An arginine on a strand of the target marks the site, where the starting nanobody meets it with a glutamate and a tyrosine. The target is the UPF0235 protein E3J70_07340 from a Candidatus Heimdallarchaeota archaeon, or possibly one domain of it. None of these binders has been made or assayed: structures and outcomes alike are computed.

Target: MVLRDTISESENNVVLQLQVKPNSKKQEIIVDSFDKKITVFVKAQPDKGKANKELLKFMAKILEKTTSDISIVAGQTSRDKTIIVRNDSKQNVERKILEFERQ

Starting nanobody: QVQLVESGGGLVQAGGSLRLSCAASGFTSSNLIYRWYRQAPGKEREWVAAIEVAYDSTYYADSVKGRFTISRDNAKNTVYLQMNSLKPEDTAVYYCNVGEIDDGIIVEEYWGQGTQVTVSA

Co-folded model of the target and the binder:
């Protein structure tokens, strides 16, 4: 419920809407339950290839998946990205994101 | 050389249907993701749908889910976007896009020139 519309399901896959902020001091993920937004901070410069590679690796760590389980399906030059997590559920993905944020 | 040729755009009344095609050639990689984007006048280009070849998986933006279907002809490297229950808000130039994936990352991407879809009230 906290992340409705930001986390959705398509068949056996989860679609995530993320705001990505490159050039950060550390990797972190922040959930804004009021605005229903997920922001992911990565260290890499806004070079699409480097920041996207870091984003996928970080999300795989958070979701306890491999990078082969995750794809960026909409990754324009903007900070807004759409990623897919294969073979998972909305409930499980939301739980893992929230658990990771709390630590 | 990679080539993307889009077709199937046109003028249609609200509630109608159109089928867009994107014929792709020249790829050396089999790990591809085909995407449709659209851009309405004065707005930023937005993602509409995707199909990942390796997993034969389809994905949709919320605004088109249930109305649009992306599909691929396995034999012809052609991707389709079936657009049903069209609304005036769907009016845009539709672009085919193909990304080559290496290690989970899009390392190259290619754009078609776009095809106009106009939905009249």
């Amino acid at each position: 419920m906290v992340l409705r519309d930001t986390i959705s399901e398509s068949e056996n896959n989860v679609v995530l809407q993320l705001q990505v902020k490159p050039n950060s001091k550390k990797q972190e993920i922040i959930v804004d339950s009021f605005d229903k937004k997920i922001t992911v901070f990565v260290k890499a410069q806004p070079d699409k290839g480097k920041a996207n590679k870091e984003l996928l690796k970080f999300m795989a760590k958070i979701l306890e998946k491999t990078t082969s389980d995750i794809s960026i399906v909409a990754g324009q030059t903007s900070r807004d990205k759409t990623i897919i997590v294969r073979n998972d559920s909305k409930q499980n993905v939301e739980r893992k994101i929230l658990e990771f944020e709390r630590q | 050389q990679v080539q993307l040729v889009e077709s199937g755009g046109g003028l249609v009344q609200a509630g109608g249907s159109l089928r867009l095609s994107c014929a792709a050639s020249g790829f050396t990689s089999s790990n591809l993701i085909y995407r449709w984007y659209r851009q309405a006048p004065g707005k930023e280009r937005e993602w509409v749908a995707a199909i990942e070849v390796a997993y034969d998986s389809t994905y949709y933006a919320d605004s088109v889910k249930g109305r649009f279907t992306i599909s691929r002809d396995n034999a012809k490297n052609t991707v389709y976007l079936q657009m049903n229950s069209l609304k005036p808000e769907d009016t845009a130039v539709y672009y085919c896009n193909v990304g080559e994936i290496d290690d989970g990352i899009i390392v190259e991407e290619y754009w078609g020139q776009g095809t106009q879809v106009t939905v009249s009230a």

Numbering runs sequentially along each chain, not by an antibody scheme. Every edit is made in the binder, on the working design, which is the best one so far.

## Trial 1: Y55S

Y55S is predicted to leave the binder's hold on the target looser than that of the starting design. Y55, in CDR2, hydrogen-bonds to the backbone of target S68 and lies against the arginine, R86. Serine keeps a hydroxyl but has neither the reach nor the ring, which may explain why the variant has no reliable modelled pose. Y55 stays.

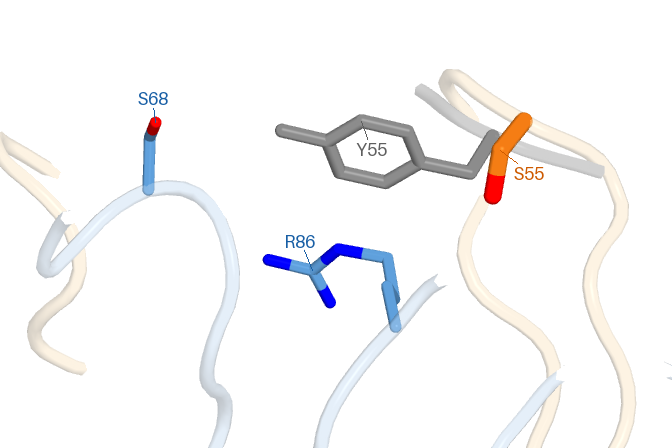
Y55S laid onto the earlier design's pose, with the old side chain in gray, the new one in orange and target S68 and R86 in blue. Throughout, dashed lines are the polar contacts of just the one model drawn; only those that persist from model to model count as bonds in the text.

## Trial 2: Y59H

The Y59H variant's predicted grip is about as tight as before. Y59, also in CDR2, rests against target N13 and I84, and the smaller histidine ring keeps only I84. Elsewhere, hydrogen bonds appear from binder R35 to target Q76 and from binder Y55 to target R86, perhaps offsetting the loss. The edit is not carried forward.

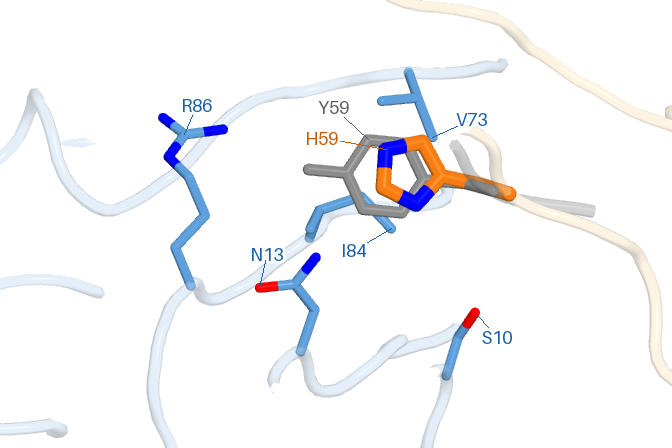
Y59H with target S10, N13, V73, I84 and R86.

## Trial 3: Y55L

Flag on Y55L: possible affinity loss, by prediction. Leucine offers hydrophobic bulk, but it cannot replace the tyrosine's hydrogen bond to the target's S68 backbone or lay a flat ring against R86. No dependable pose emerges. Together with the serine result, this suggests that neither a hydroxyl nor bulk is enough alone. The tyrosine remains.

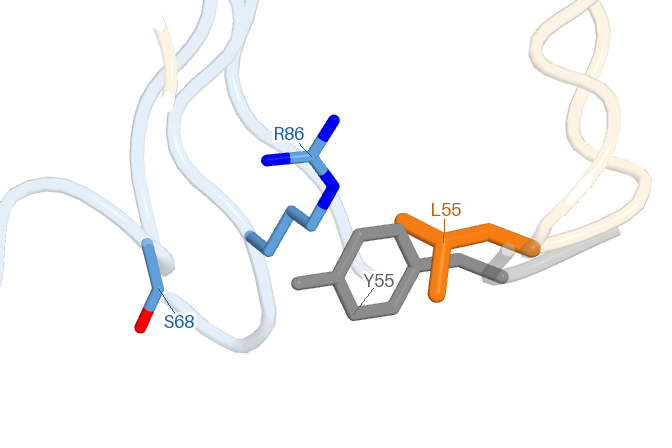
Y55L with target S68 and R86.

## Trial 4: S57R

Introduce S57R and what you get is a predicted decline in binding. S57 in CDR2 only grazes target N13. Arginine brings a long, positive side chain into the neighborhood of target R86, so crowding or repulsion is plausible, though the variant's placement is too uncertain to confirm either. The working design keeps S57.

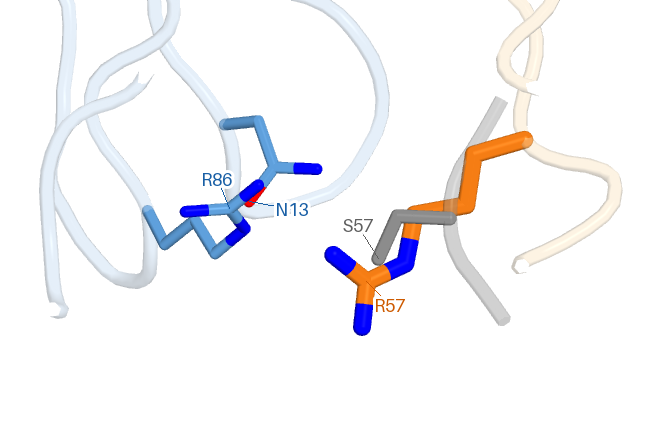
S57R with target N13 and R86.

## Trial 5: Y59W

Carrying Y59W, the binder forms a computed interaction that is weaker than that of the working design. Tyrosine fits against target N13 and I84, whereas the tryptophan variant settles into no trustworthy pose. Since the smaller histidine is tolerated, the double ring may need more room than this patch offers. The edit is dropped.

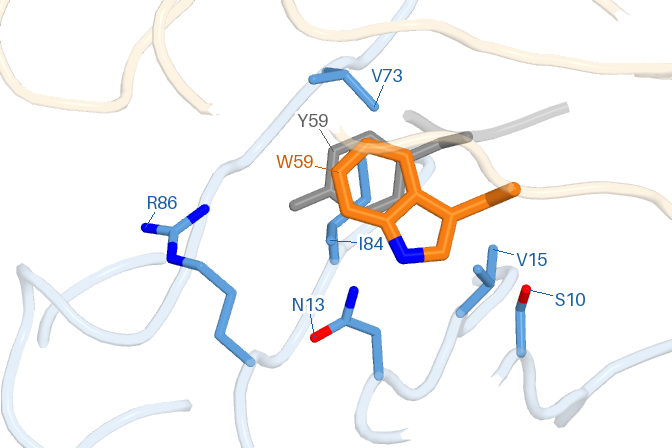
Y59W with target S10, N13, V15, V73, I84 and R86.

## Trial 6: D103Y

D103Y probably leaves the binder binding less tightly, according to the prediction. D103 in CDR3 makes only glancing contact with target K53 and T67, and with tyrosine there the complex cannot be modelled with confidence. The aspartate may complement the lysine's charge or help shape the loop, but such light contacts do not settle the cause. D103 is retained.

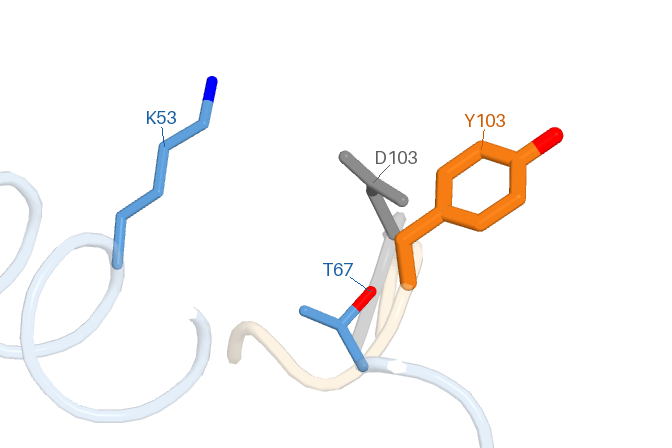
D103Y laid onto the earlier design's pose, with target K53 and T67.

## Trial 7: I106P

I106P leaves the binder's modelled hold tighter than that of the working design. I106 in CDR3 merely brushes target I72. Proline sits against both I72 and Q76, and its backbone hydrogen-bonds to target N52. Binder R35 also gains a hydrogen bond and packing with target Q76, while framework Y37 meets target A74. Proline restricts the backbone, so it may hold CDR3 in a shape that suits this surface. The variant becomes the working design.

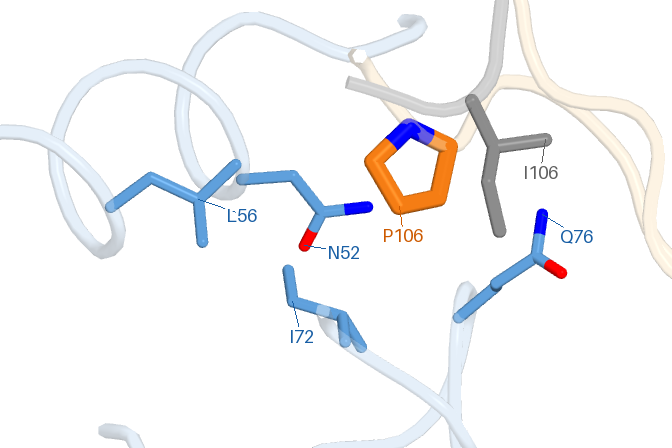
I106P with target N52, L56, I72 and Q76.

## Trial 8: S30D and E100Y

With S30D and E100Y, the variant's predicted grip is far tighter than before. Position 30 in CDR1 has no lasting target contact as either residue. In CDR3, E100 has a backbone hydrogen bond to target Q76, while Y100 makes no stable contact.

The gains lie further along CDR3. Binder G104 forms a backbone-to-backbone hydrogen bond with target I72, and binder I105, already against target K53, adds N52 and L56. Meanwhile, binder R35 loses its packing with target V73 and Q76, and binder Y37 leaves target A74. An indirect reseating of the loop seems likely, but neither edit can be credited alone. Both are carried forward.

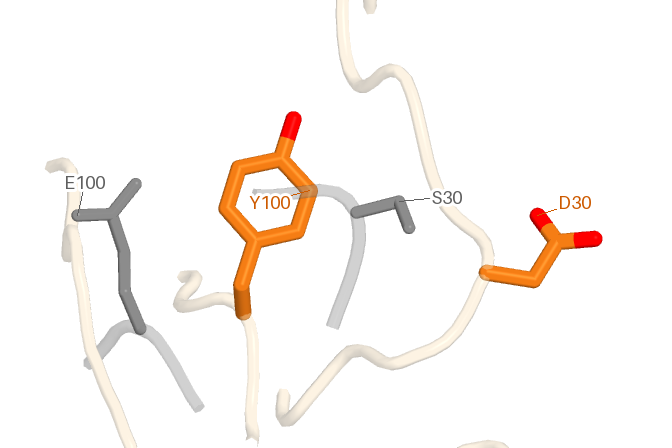
E100Y and S30D, with no target residue close enough to be drawn.

## Trial 9: E109L

Flag on E109L: possible loss of predicted affinity. E109 in CDR3 hydrogen-bonds to target Q76. Leucine still touches that glutamine, but its hydrocarbon side chain cannot make the bond. A new contact between binder Y59 and target V15 does not make up the difference, which suggests that Q76 is better served by a polar partner here. E109 stays.

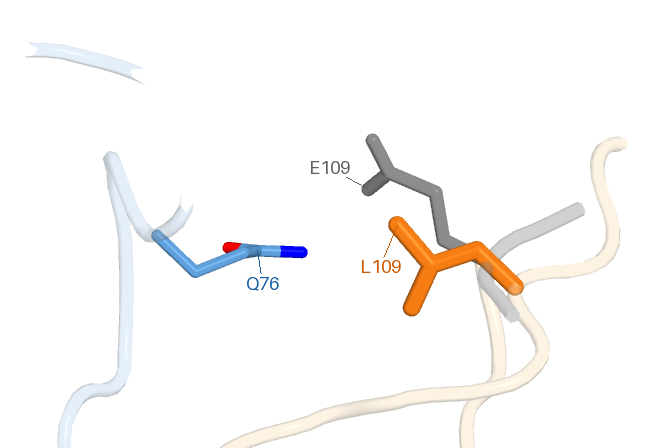
E109L with target Q76.

## Trial 10: Y59M

Introduce Y59M and the computed result is a decline in binding. In the working design, Y59 now lies against target N13, V73 and I84. Methionine keeps V73 and I84 and trades N13 for V15. These hydrophobic neighbors look suitable, so the contacts do not explain the result, though ordering a long, flexible chain may carry a cost. The edit is set aside.

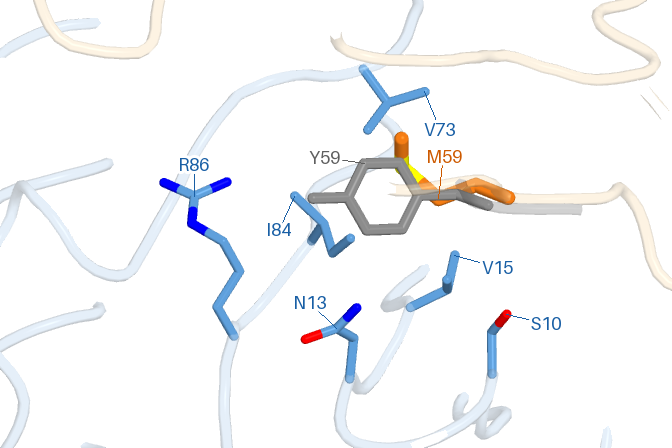
Y59M with target S10, N13, V15, V73, I84 and R86.

## Trial 11: T58S and I105D

Carrying T58S and I105D, the binder forms a predicted interaction far weaker than that of the working design. The backbone of T58 in CDR2 hydrogen-bonds to target S10, which serine only skims. I105 in CDR3 nestles against N52, K53 and L56 on the target's helix, while aspartate offers just a hydrogen bond to N52. Losing that nonpolar cover is a plausible cost, but the effects of the two edits cannot be separated. Neither is kept.

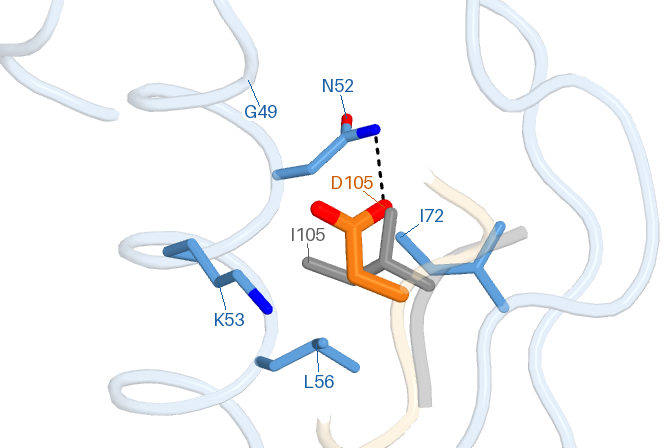
I105D with target G49, N52, K53, L56 and I72.

## Trial 12: Y55G and T58N

Y55G and T58N probably leave the binder binding far less tightly, as modelled. Glycine gives up the tyrosine's contacts with target S68 and R86, whereas N58 preserves the backbone bond to target S10. Binder E52 loses its hydrogen bond to target S71. In the framework, D62 gains contact with target S8, and E44 comes near the like-charged target D80. The earlier edits at position 55 make glycine the likelier cause, without clearing asparagine. Both edits are dropped.

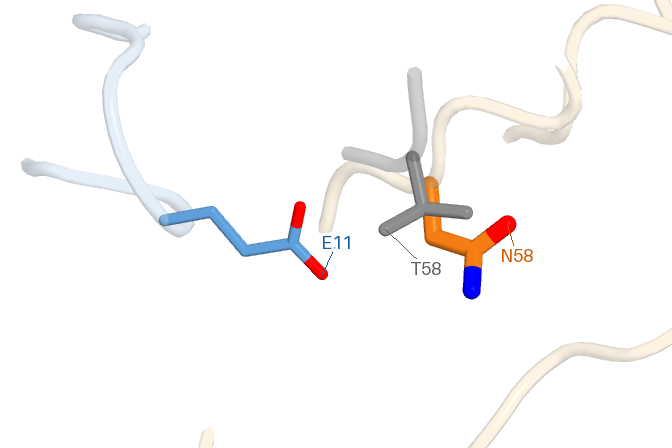
T58N with target E11.

## Trial 13: Y55Q and G104K

Y55Q with G104K leaves the computed hold far looser than that of the working design. Glutamine loses the bond to target S68 and scarcely reaches R86. Lysine loses the backbone pairing of G104 with target I72 and finds no regular partner, perhaps because the loop needs glycine's small size or flexibility. The binder shifts on the target, and although its D62 moves away from the like-charged target D5, that is no rescue. Either edit could be responsible, and neither is adopted.

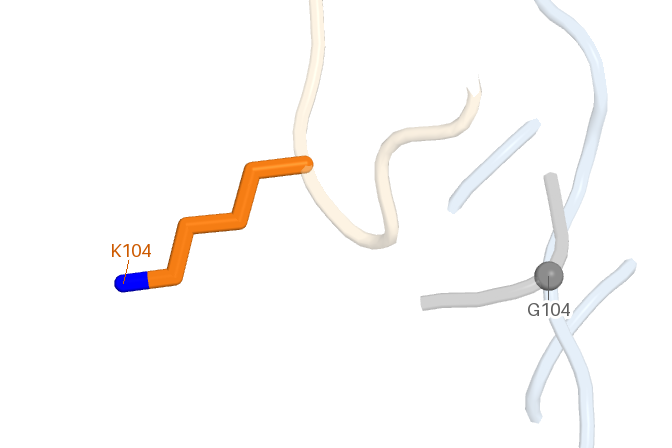
G104K, with the old binder laid onto the new pose and no target residue close enough to be drawn.

## Trial 14: R35D and I105Q

The variant with R35D and I105Q has a predicted grip far looser than before. R35 in CDR1 hydrogen-bonds to target Q76 and the backbone of V73, while the shorter, oppositely charged aspartate only rests against A74. Q105 leaves the helix patch of target N52, K53 and L56 and just grazes K48.

The pose moves. Binder Y37, E52 and V107 find contacts with target G75, V73 and Q76, respectively, but E52 loses its bond to S71, and binder Y55 loses S68 and R86. The disruption belongs to the pair, and the working design is unchanged.

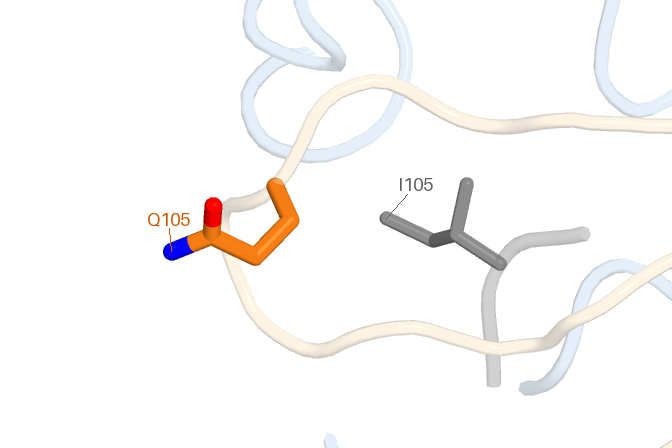
I105Q, with the old binder laid onto the new pose and no target residue close enough to be drawn.

## Trial 15: P106I and E108P

Flag on P106I with E108P: possible affinity loss in the computed complex. Restoring isoleucine exchanges the proline's packing against target I72 and Q76 for a backbone hydrogen bond to Q76. Position 108, also in CDR3, has no persistent contact either way. Binder R35 and Y37 gain contacts with target V73, and binder Y59 with V15. However, binder I33 loses V73, and the bonds from binder E52 and Y55 to target S71 and S68 disappear. This fits a proline being useful specifically at 106, although E108P may contribute. Both edits are discarded.

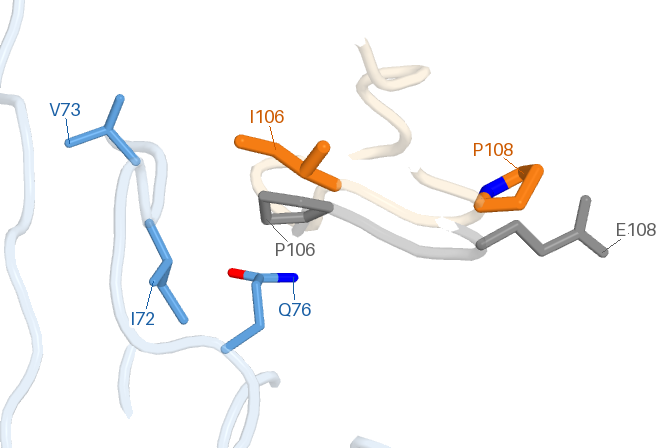
P106I and E108P with target I72, V73 and Q76.

## Trial 16: Y59T

Introduce Y59T and what you get is a predicted improvement in binding. Threonine gives up the tyrosine's contacts with target N13 and V73, keeps I84 and adds V15. Methionine also reaches V15 yet fares worse, so that contact is not a sufficient explanation. A short, branched side chain may fit against these strands with less crowding than the large rings and less flexibility than methionine. The edit is kept.

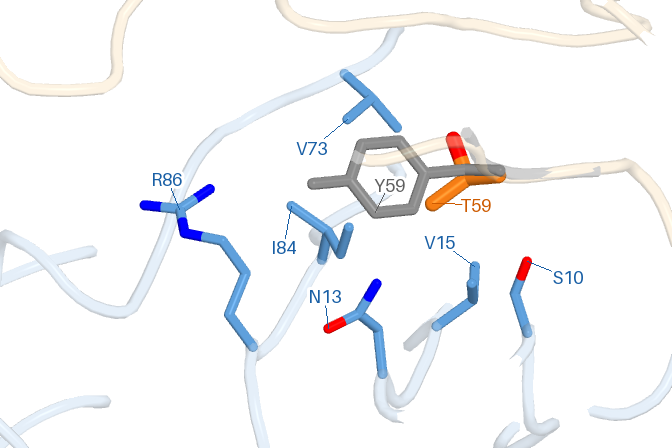
Y59T with target S10, N13, V15, V73, I84 and R86.

## What the predictions favor

The best design overall carries S30D, Y59T, E100Y and I106P. It is predicted to bind far better than the starting nanobody, and its interface is modelled with confidence.

Final nanobody: QVQLVESGGGLVQAGGSLRLSCAASGFTSDNLIYRWYRQAPGKEREWVAAIEVAYDSTTYADSVKGRFTISRDNAKNTVYLQMNSLKPEDTAVYYCNVGYIDDGIPVEEYWGQGTQVTVSA

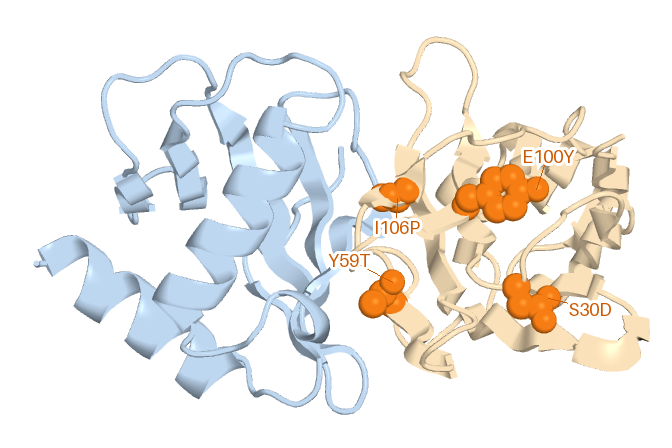
The whole final complex, with the target in pale blue, the binder in pale orange and the side chains that differ from the start as orange spheres.

In CDR2, the predictions favor tyrosine at 55, bridging target S68 and R86, and compact threonine at 59 against target V15 and I84. They are accompanied by E52, which bonds to target S71 and forms a salt bridge with R86, and by the backbone of T58 at target S10. Binder I33 and W47, never edited, cover target V73.

In CDR3, they favor proline at 106 against target I72 and Q76, and a hydrogen-bonding side chain at 109, with binder R35 also bonding to Q76. Glycine at 104 and a hydrophobic residue at 105 appear to suit the target's I72 backbone and neighboring helix, though these positions, like 35, were changed only in pairs. D30 and Y100 are likewise supported only together.

The predictions argue against replacing Y55, against tryptophan or methionine at 59, and against arginine at 57, tyrosine at 103 or leucine at 109. More tentatively, they discourage polar replacements for I105, lysine at 104 and reversing the charge of R35.